The binder covered a patch of a bacterial DUF2249 domain-containing protein where prolines and phenylalanines from short helices and neighbouring loops formed a largely nonpolar surface. Arginines and a glutamate lay around its edges.

Target sequence: MSDPVATVVLDVSSLPAPEPFERIIAALSELSPEGCLRVEHRREPFPLYPFLERAGYSWSVQRASQPMDPAIVLLIWKNPTAGSVRP

Starting binder, a 91-residue minibinder: SKYSGLEKALRKVIKKIVKVQKNPGLSEKEIRKAMKKIVMDNKKEIRKEMKKAGVKEFEEFEKVMRKVLSGFSEDEKILLIGFIYFILTDD

This is the structural model for those sequences.
Amino acid sequence: MSDPVATVVLDVSSLPAPEPFERIIAALSELSPEGCLRVEHRREPFPLYPFLERAGYSWSVQRASQPMDPAIVLLIWKNPTAGSVRP
Amino acid sequence: SKYSGLEKALRKVIKKIVKVQKNPGLSEKEIRKAMKKIVMDNKKEIRKEMKKAGVKEFEEFEKVMRKVLSGFSEDEKILLIGFIYFILTDD
């Protein structure tokens, strides 16, 4: 079992608050059912997680071990549910 | 409770945000800009109250905010809490 491959990339690491939060939510509203959003962020977006749970998304978080890597890489995709149909 | 000072500061901010959101003369962009300014203008006071109350993590902040926002919808709570927290903790 592996994370999905990103189909959309969003780098919000240089944006001032609250733009990263707003941009991520906007990008998710446009994400196709089979799509995967890769978010590059400068810190872990804890307030996003309740939104993702409520809106039916799964995600994984990878934290950088080196200074030159993005501090946080978040992969986000829609939950595969019994009522969910992929085209 | 140890959160009473923080709750008071947050309620003041929320009252101002609600007033801006209800203003029919403002566009969506103007509302977002005004909301950011309200939070920024109170950032130092709120962070001081967070320190006094020992609120260091998002989960504790979220709990306090949910009490302040008890009359709001779940969607409103999530979005306002995120909006405010990100501004308060931005470097």

All structures were computed, and every gain or loss in binding was a prediction that no experiment checked.

Helix 4 of the binder supplied most of the starting interface, running from target R54 across F51, P47 and F21 to the loop residues A17, P18 and R43. Binder F58 reached in from helix 3, K36 from helix 2 and D90 from the terminal loop. Each mutant carried one replacement and was compared with the parent sequence, meaning the best design up to that point.

## Position 83: glutamine

The replacement F83->Q, in helix 4, was predicted to improve binding greatly. The phenylalanine had rested against target P18 alone. Glutamine kept that contact, added one with F21 and formed a hydrogen bond to target E22. Its methylene groups can lie against rings while its amide pairs with a carboxylate, which probably suited this border between nonpolar and charged surface. The mutant became the parent sequence.

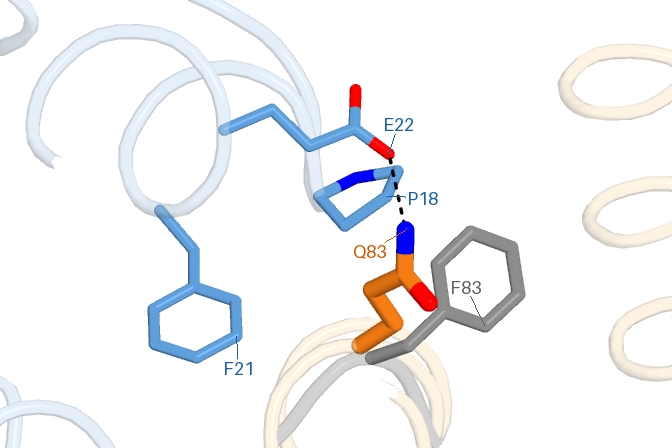
F83->Q beside target P18, F21 and E22, with the old side chain in gray, the new one in orange and target residues in blue. Dashes in these pictures mark polar contacts in a single prediction; the discussion ignores those that don't recur across predictions.

## Position 58: tyrosine

With F58->Y, in helix 3, predicted affinity decreased sharply. Phenylalanine had lain against target F46, P47 and P50, whereas tyrosine kept F46 and P47 but lost P50. The added hydroxyl found no hydrogen-bond partner on the target and may have pushed the ring out of its preferred seat. F58 was retained.

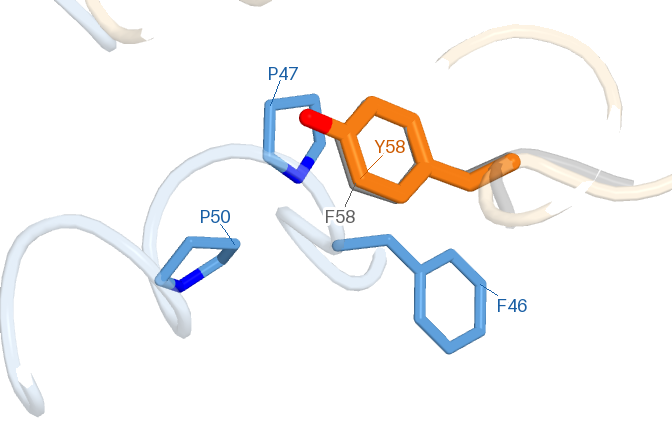
F58->Y with target F46, P47 and P50.

## Position 85: leucine

Y85->L was predicted to be harmless, though no help either. Both side chains touched target P47 from helix 4, suggesting that this contact did not need an aromatic ring. Elsewhere, binder R32 picked up target P18 and E19, and binder E59 picked up P50. In exchange, binder K36 lost its hydrogen bond to the A17 backbone, and binder E74 and D75 let go of R54. These shifts may have cancelled out, and the parent sequence kept Y85.

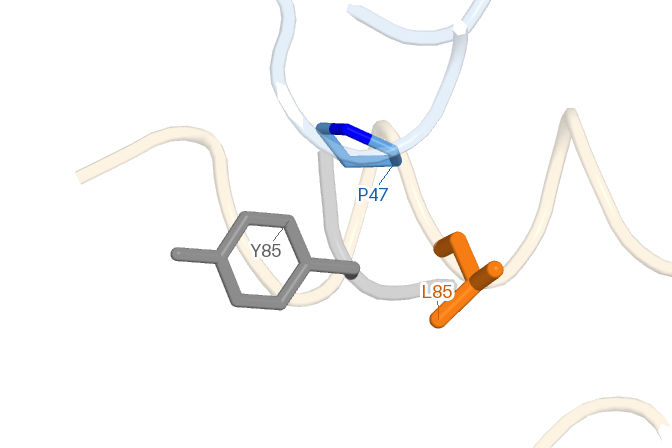
Y85->L next to target P47.

## Position 78: lysine

The I78->K mutant was much less likely to bind, by the model. Isoleucine in helix 4 had fitted against target F51 and R54. Lysine touched only F51, and binder E74 also lost contact with R54. Exchanging a branched hydrocarbon for a flexible, positive side chain next to an arginine plausibly cost packing and added repulsion. The replacement was dropped.

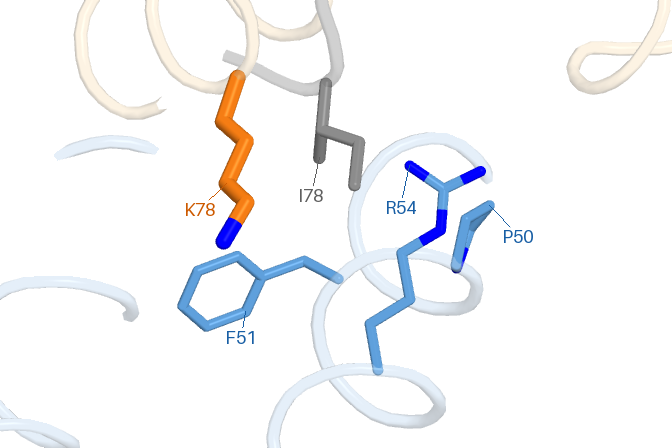
I78->K among target P50, F51 and R54.

## Position 89: aspartate

T89->D, at the end of helix 4, was predicted to be very harmful. Threonine had hydrogen-bonded to target R43 through both backbone and side chain. Aspartate kept the backbone bond, lay against R43 and formed a salt bridge with it. Binder L79 gained contact with target F21, but binder D90 lost its hydrogen bond to the A17 backbone and I78 lost R54. The new charge pair apparently did not make up for disturbing the neighbouring contacts, and T89 stayed.

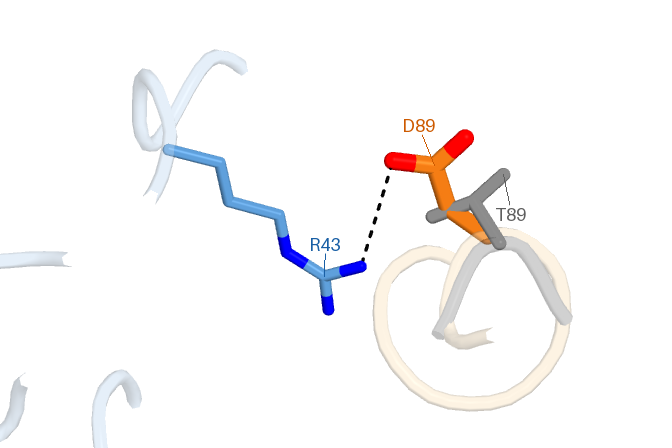
T89->D facing target R43.

## Position 75: serine

Predicted affinity decreased with D75->S. The aspartate, early in helix 4, had formed a salt bridge with target R54, while the uncharged serine made no lasting contact with the target. Losing that charge pair was the simplest explanation, and the parent sequence kept D75.

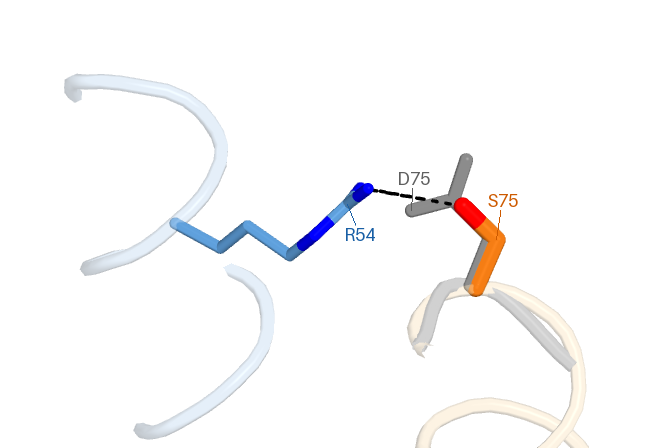
D75->S opposite target R54.

## Position 58: isoleucine

F58->I was predicted to impair binding severely. The model could not place this mutant on the target with confidence, so there were no new contacts to set against those of phenylalanine with target F46, P47 and P50. Since tyrosine had also fared badly, the site seemed to need a flat, wholly nonpolar ring, with neither aromaticity nor hydrophobicity sufficient alone. F58 remained.

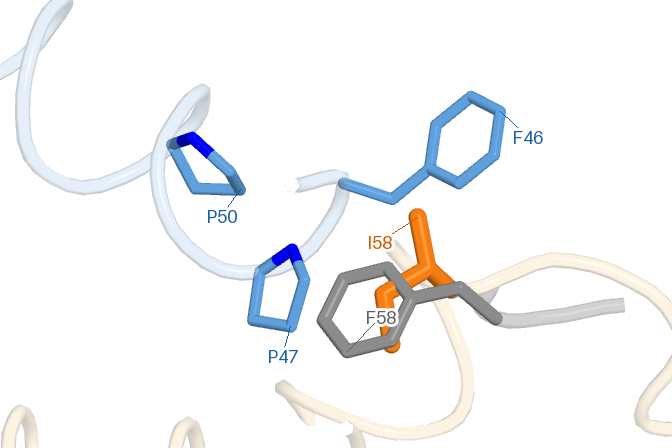
F58->I with target F46, P47 and P50.

## Position 79: phenylalanine

The L79->F mutant was expected to be a far weaker binder. Leucine in helix 4 had only grazed target F21 and I25, and with phenylalanine no reliable arrangement of the complex emerged. A light contact need not mean spare room, and the rigid ring may have been too bulky, although the contacts could not establish this. Leucine was kept.

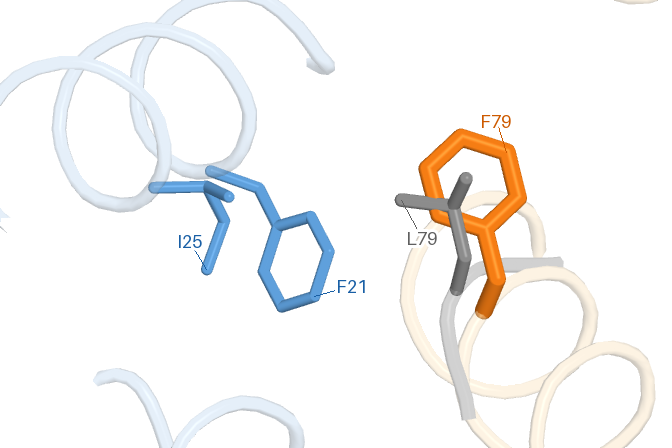
L79->F near target F21 and I25.

## Position 62: serine

E62->S, in helix 3, was predicted to be helpful. Glutamate had brushed target P50, and serine had no persistent target contact, so no new interaction explained the gain. Removing an unpaired charge from the edge of a nonpolar surface was one possible reason. This mutant became the parent sequence, now carrying Q83 and S62.

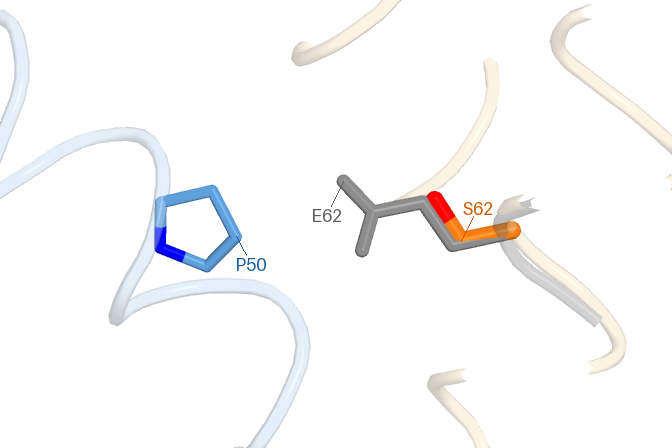
E62->S near target P50.

## Position 82: arginine

G82->R made the design far less likely to bind, by the model. Glycine lay on the contact face of helix 4, lightly touching target F21 and P47. The arginine mutant had no dependable docked structure. A long, charged side chain would presumably have had to wedge into nonpolar surface where glycine let the helix approach closely. G82 was retained.

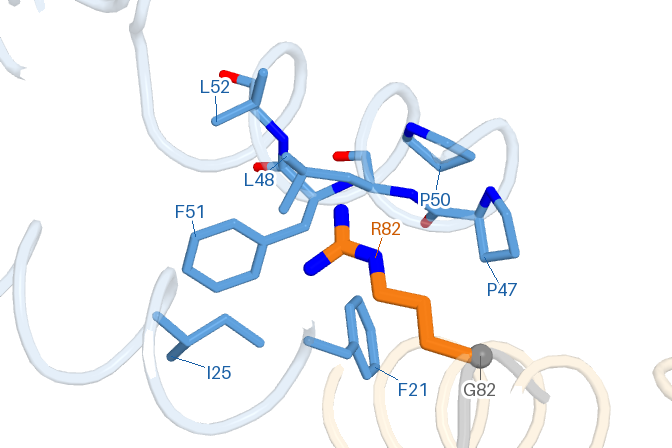
G82->R laid onto the earlier design's pose, with target residues including F21, P47, L48 and F51.

## Position 83: phenylalanine

Restoring the original residue with Q83->F caused a large decrease in predicted affinity. The ring touched target P18 but gave up glutamine's contact with F21 and its hydrogen bond to E22. Binder R32 also lost E22. New contacts from binder K36, I78 and L79 to target P18, P50 and F51, respectively, did not compensate. The preference for glutamine thus held with S62 present, and Q83 stayed.

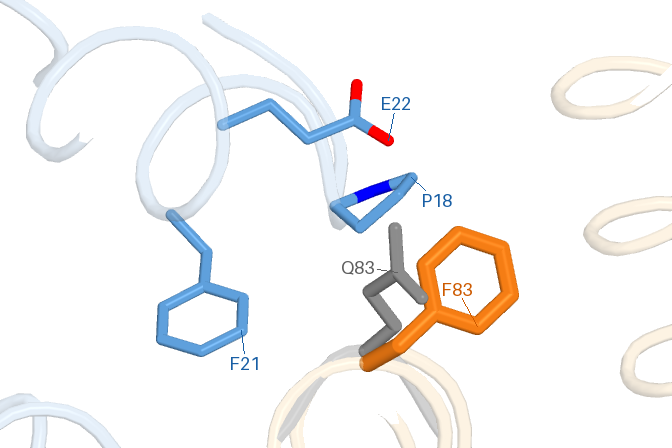
Q83->F beside target P18, F21 and E22.

## Position 78: glutamine

I78->Q was predicted to impair binding. Where isoleucine had sat firmly against target F51 and R54, glutamine only skimmed F21, P50, F51 and R54. The penalty was milder than for lysine, consistent with a neutral side chain avoiding repulsion from R54. Both polar replacements pointed to a need for hydrophobic packing here, and I78 was kept.

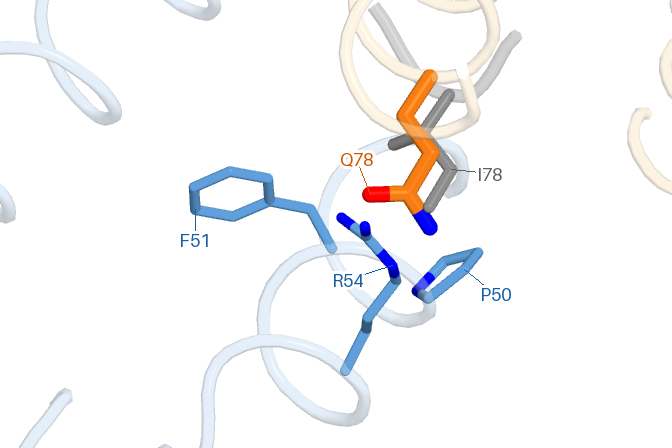
I78->Q among target P50, F51 and R54.

## Position 83: valine

The Q83->V mutant was expected to be a weaker binder. Valine preserved the contacts with target P18 and F21 but could not hydrogen-bond to E22. Binder R32 lost E22 too, while binder I78 gained P50 and L79 gained F21. Valine cost less than phenylalanine had, suggesting that contact with F21 and the bond to E22 each contributed to glutamine's advantage. The parent sequence was unchanged.

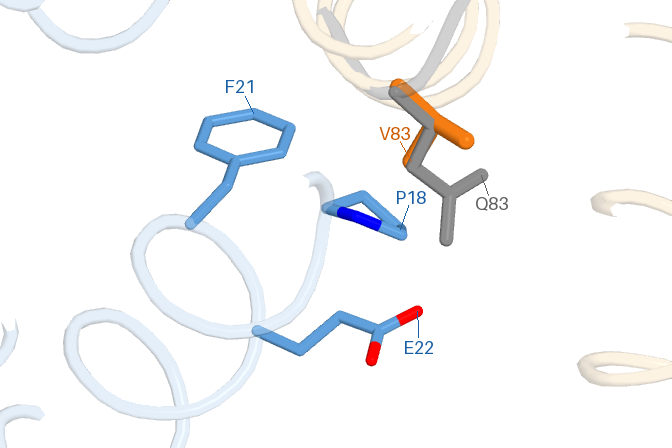
Q83->V beside target P18, F21 and E22.

## Position 87: phenylalanine

I87->F was predicted to be strongly harmful. Isoleucine, late in helix 4, had nestled against target A17 and P18, and the mutant could not be positioned with any certainty. The larger ring may not have fitted against this loop, but there were no modelled contacts to test that idea. I87 remained.

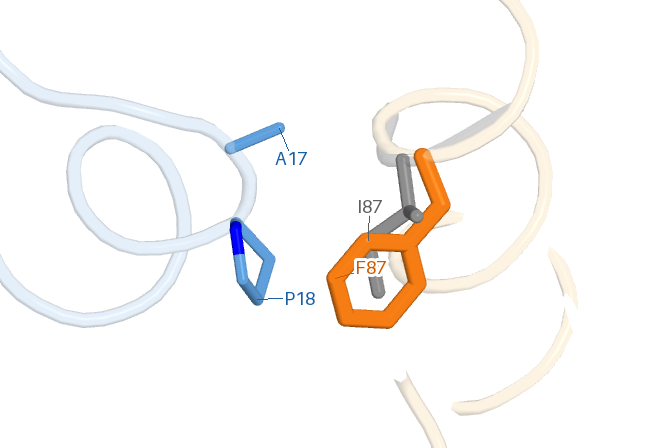
I87->F against target A17 and P18.

## Position 86: glutamate

Predicted affinity increased with F86->E, in helix 4. Phenylalanine had touched target P18, F21, R43, P45 and P47. Glutamate retained P18, F21 and the backbone hydrogen bond to R43, but gave up the packing against R43, P45 and P47. Binder I78 gained target P50 and L79 gained F21, while binder R32 lost E22.

These contacts did not readily explain the gain. A negative charge may have suited the vicinity of R43, although no salt bridge appeared, or the slimmer side chain may have let the helix settle differently. The mutant became the parent sequence, carrying S62, Q83 and E86.

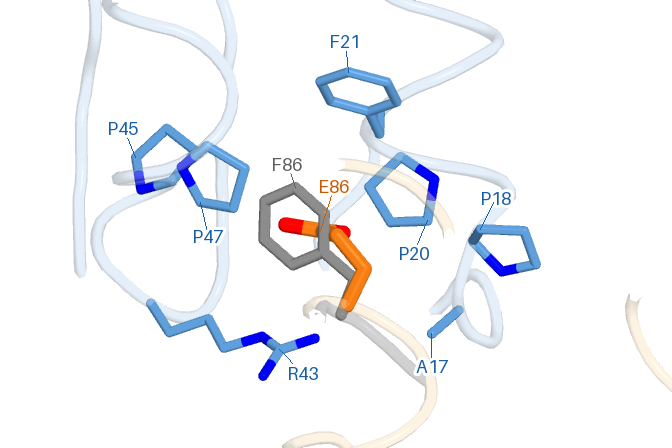
F86->E with target residues including P18, F21, R43, P45 and P47.

## Position 90: proline

D90->P, in the terminal loop, was predicted to impair binding greatly. Aspartate had rested on target A17, hydrogen-bonded to its backbone and formed a salt bridge with R42. The model found no trustworthy binding mode for the mutant. Proline lacks the carboxylate and constrains the backbone, either of which could have loosened this end of the interface. D90 was retained.

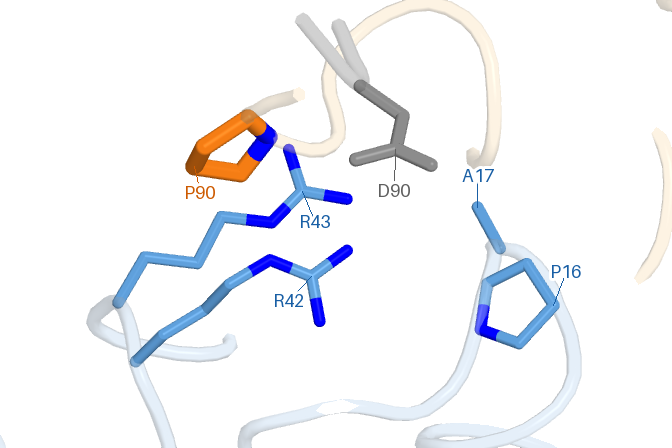
D90->P laid onto the earlier design's pose, with target P16, A17, R42 and R43.

## Position 82: methionine

The G82->M mutant was expected to be a much weaker binder. Methionine turned glycine's faint contacts with target F21 and P47 into full ones and reached L48. Binder L79 gained F51 and E86 gained P47, but binder Q83 lost its hydrogen bond to E22 and E86 lost P18. With a charged and a nonpolar side chain both faring badly, bulk was the likely problem, here apparently shifting the helix away from useful contacts. Glycine stayed.

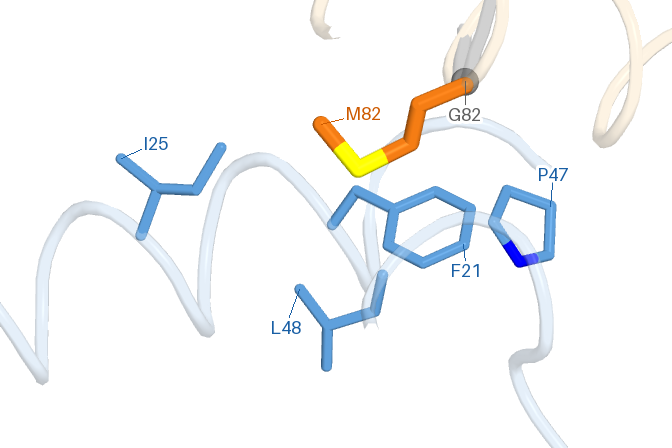
G82->M among target F21, I25, P47 and L48.

## Position 58: alanine

F58->A brought a steep decrease in predicted affinity. Alanine still touched target F46 and P47 but no longer reached P50. Binder I78 also lost P50, and E86 lost P18. A methyl group presumably could not fill the space of the ring, in keeping with the close fit suggested by tyrosine and isoleucine. F58 was kept.

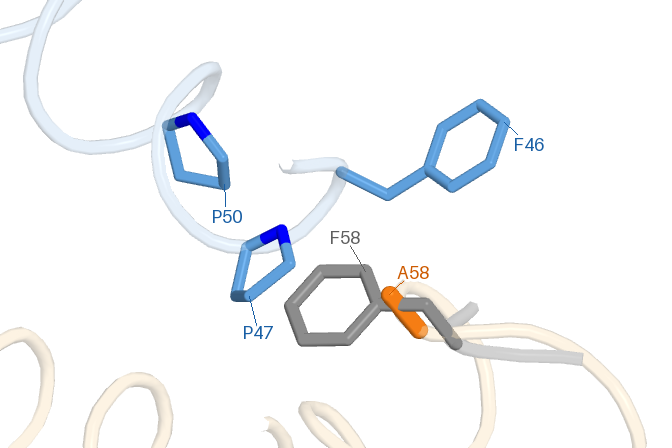
F58->A with target F46, P47 and P50.

## What the target favored

The best design combined F83->Q, E62->S and F86->E. It had a confidently modelled interface and was expected to be a far stronger binder than the starting design.

Final binder: SKYSGLEKALRKVIKKIVKVQKNPGLSEKEIRKAMKKIVMDNKKEIRKEMKKAGVKEFEEFSKVMRKVLSGFSEDEKILLIGQIYEILTDD

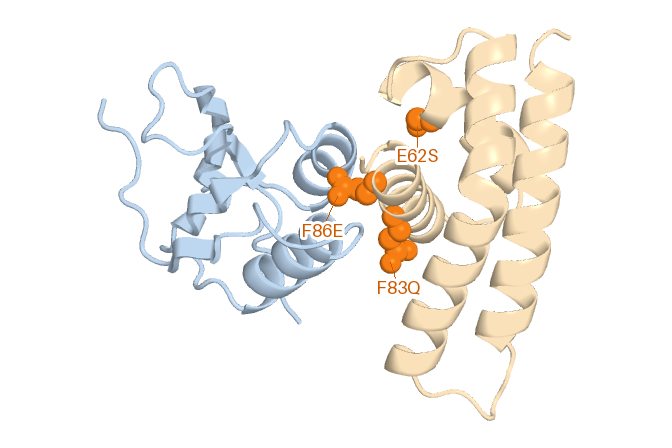
The whole final complex, with the target in pale blue, the binder in pale orange and the side chains that differ from the start as orange spheres.

Across the nonpolar surface, the predictions favored closely matched shapes: phenylalanine at binder position 58 against target F46, P47 and P50, isoleucine at 78 against F51 and R54, leucine at 79 by F21, and isoleucine at 87 on A17 and P18. Glycine was preferred at 82, where the helix passed close to the target, while 85 accepted tyrosine or leucine.

Around the edges, they favored specific polar partners: binder Q83 for target E22, D75 for R54, T89 for R43, and D90 for R42 and the A17 backbone. Serine at 62 and glutamate at 86 were also preferred, for less certain reasons.

The changes to avoid, by the model, were bulk at 82, aromatic rings at 79, 83 or 87, polar side chains at 78, proline at 90, and loss or alteration of the ring at 58. An extra salt bridge or hydrophobic contact was not favored when it came at the expense of the existing hydrogen bonds to target A17 or E22.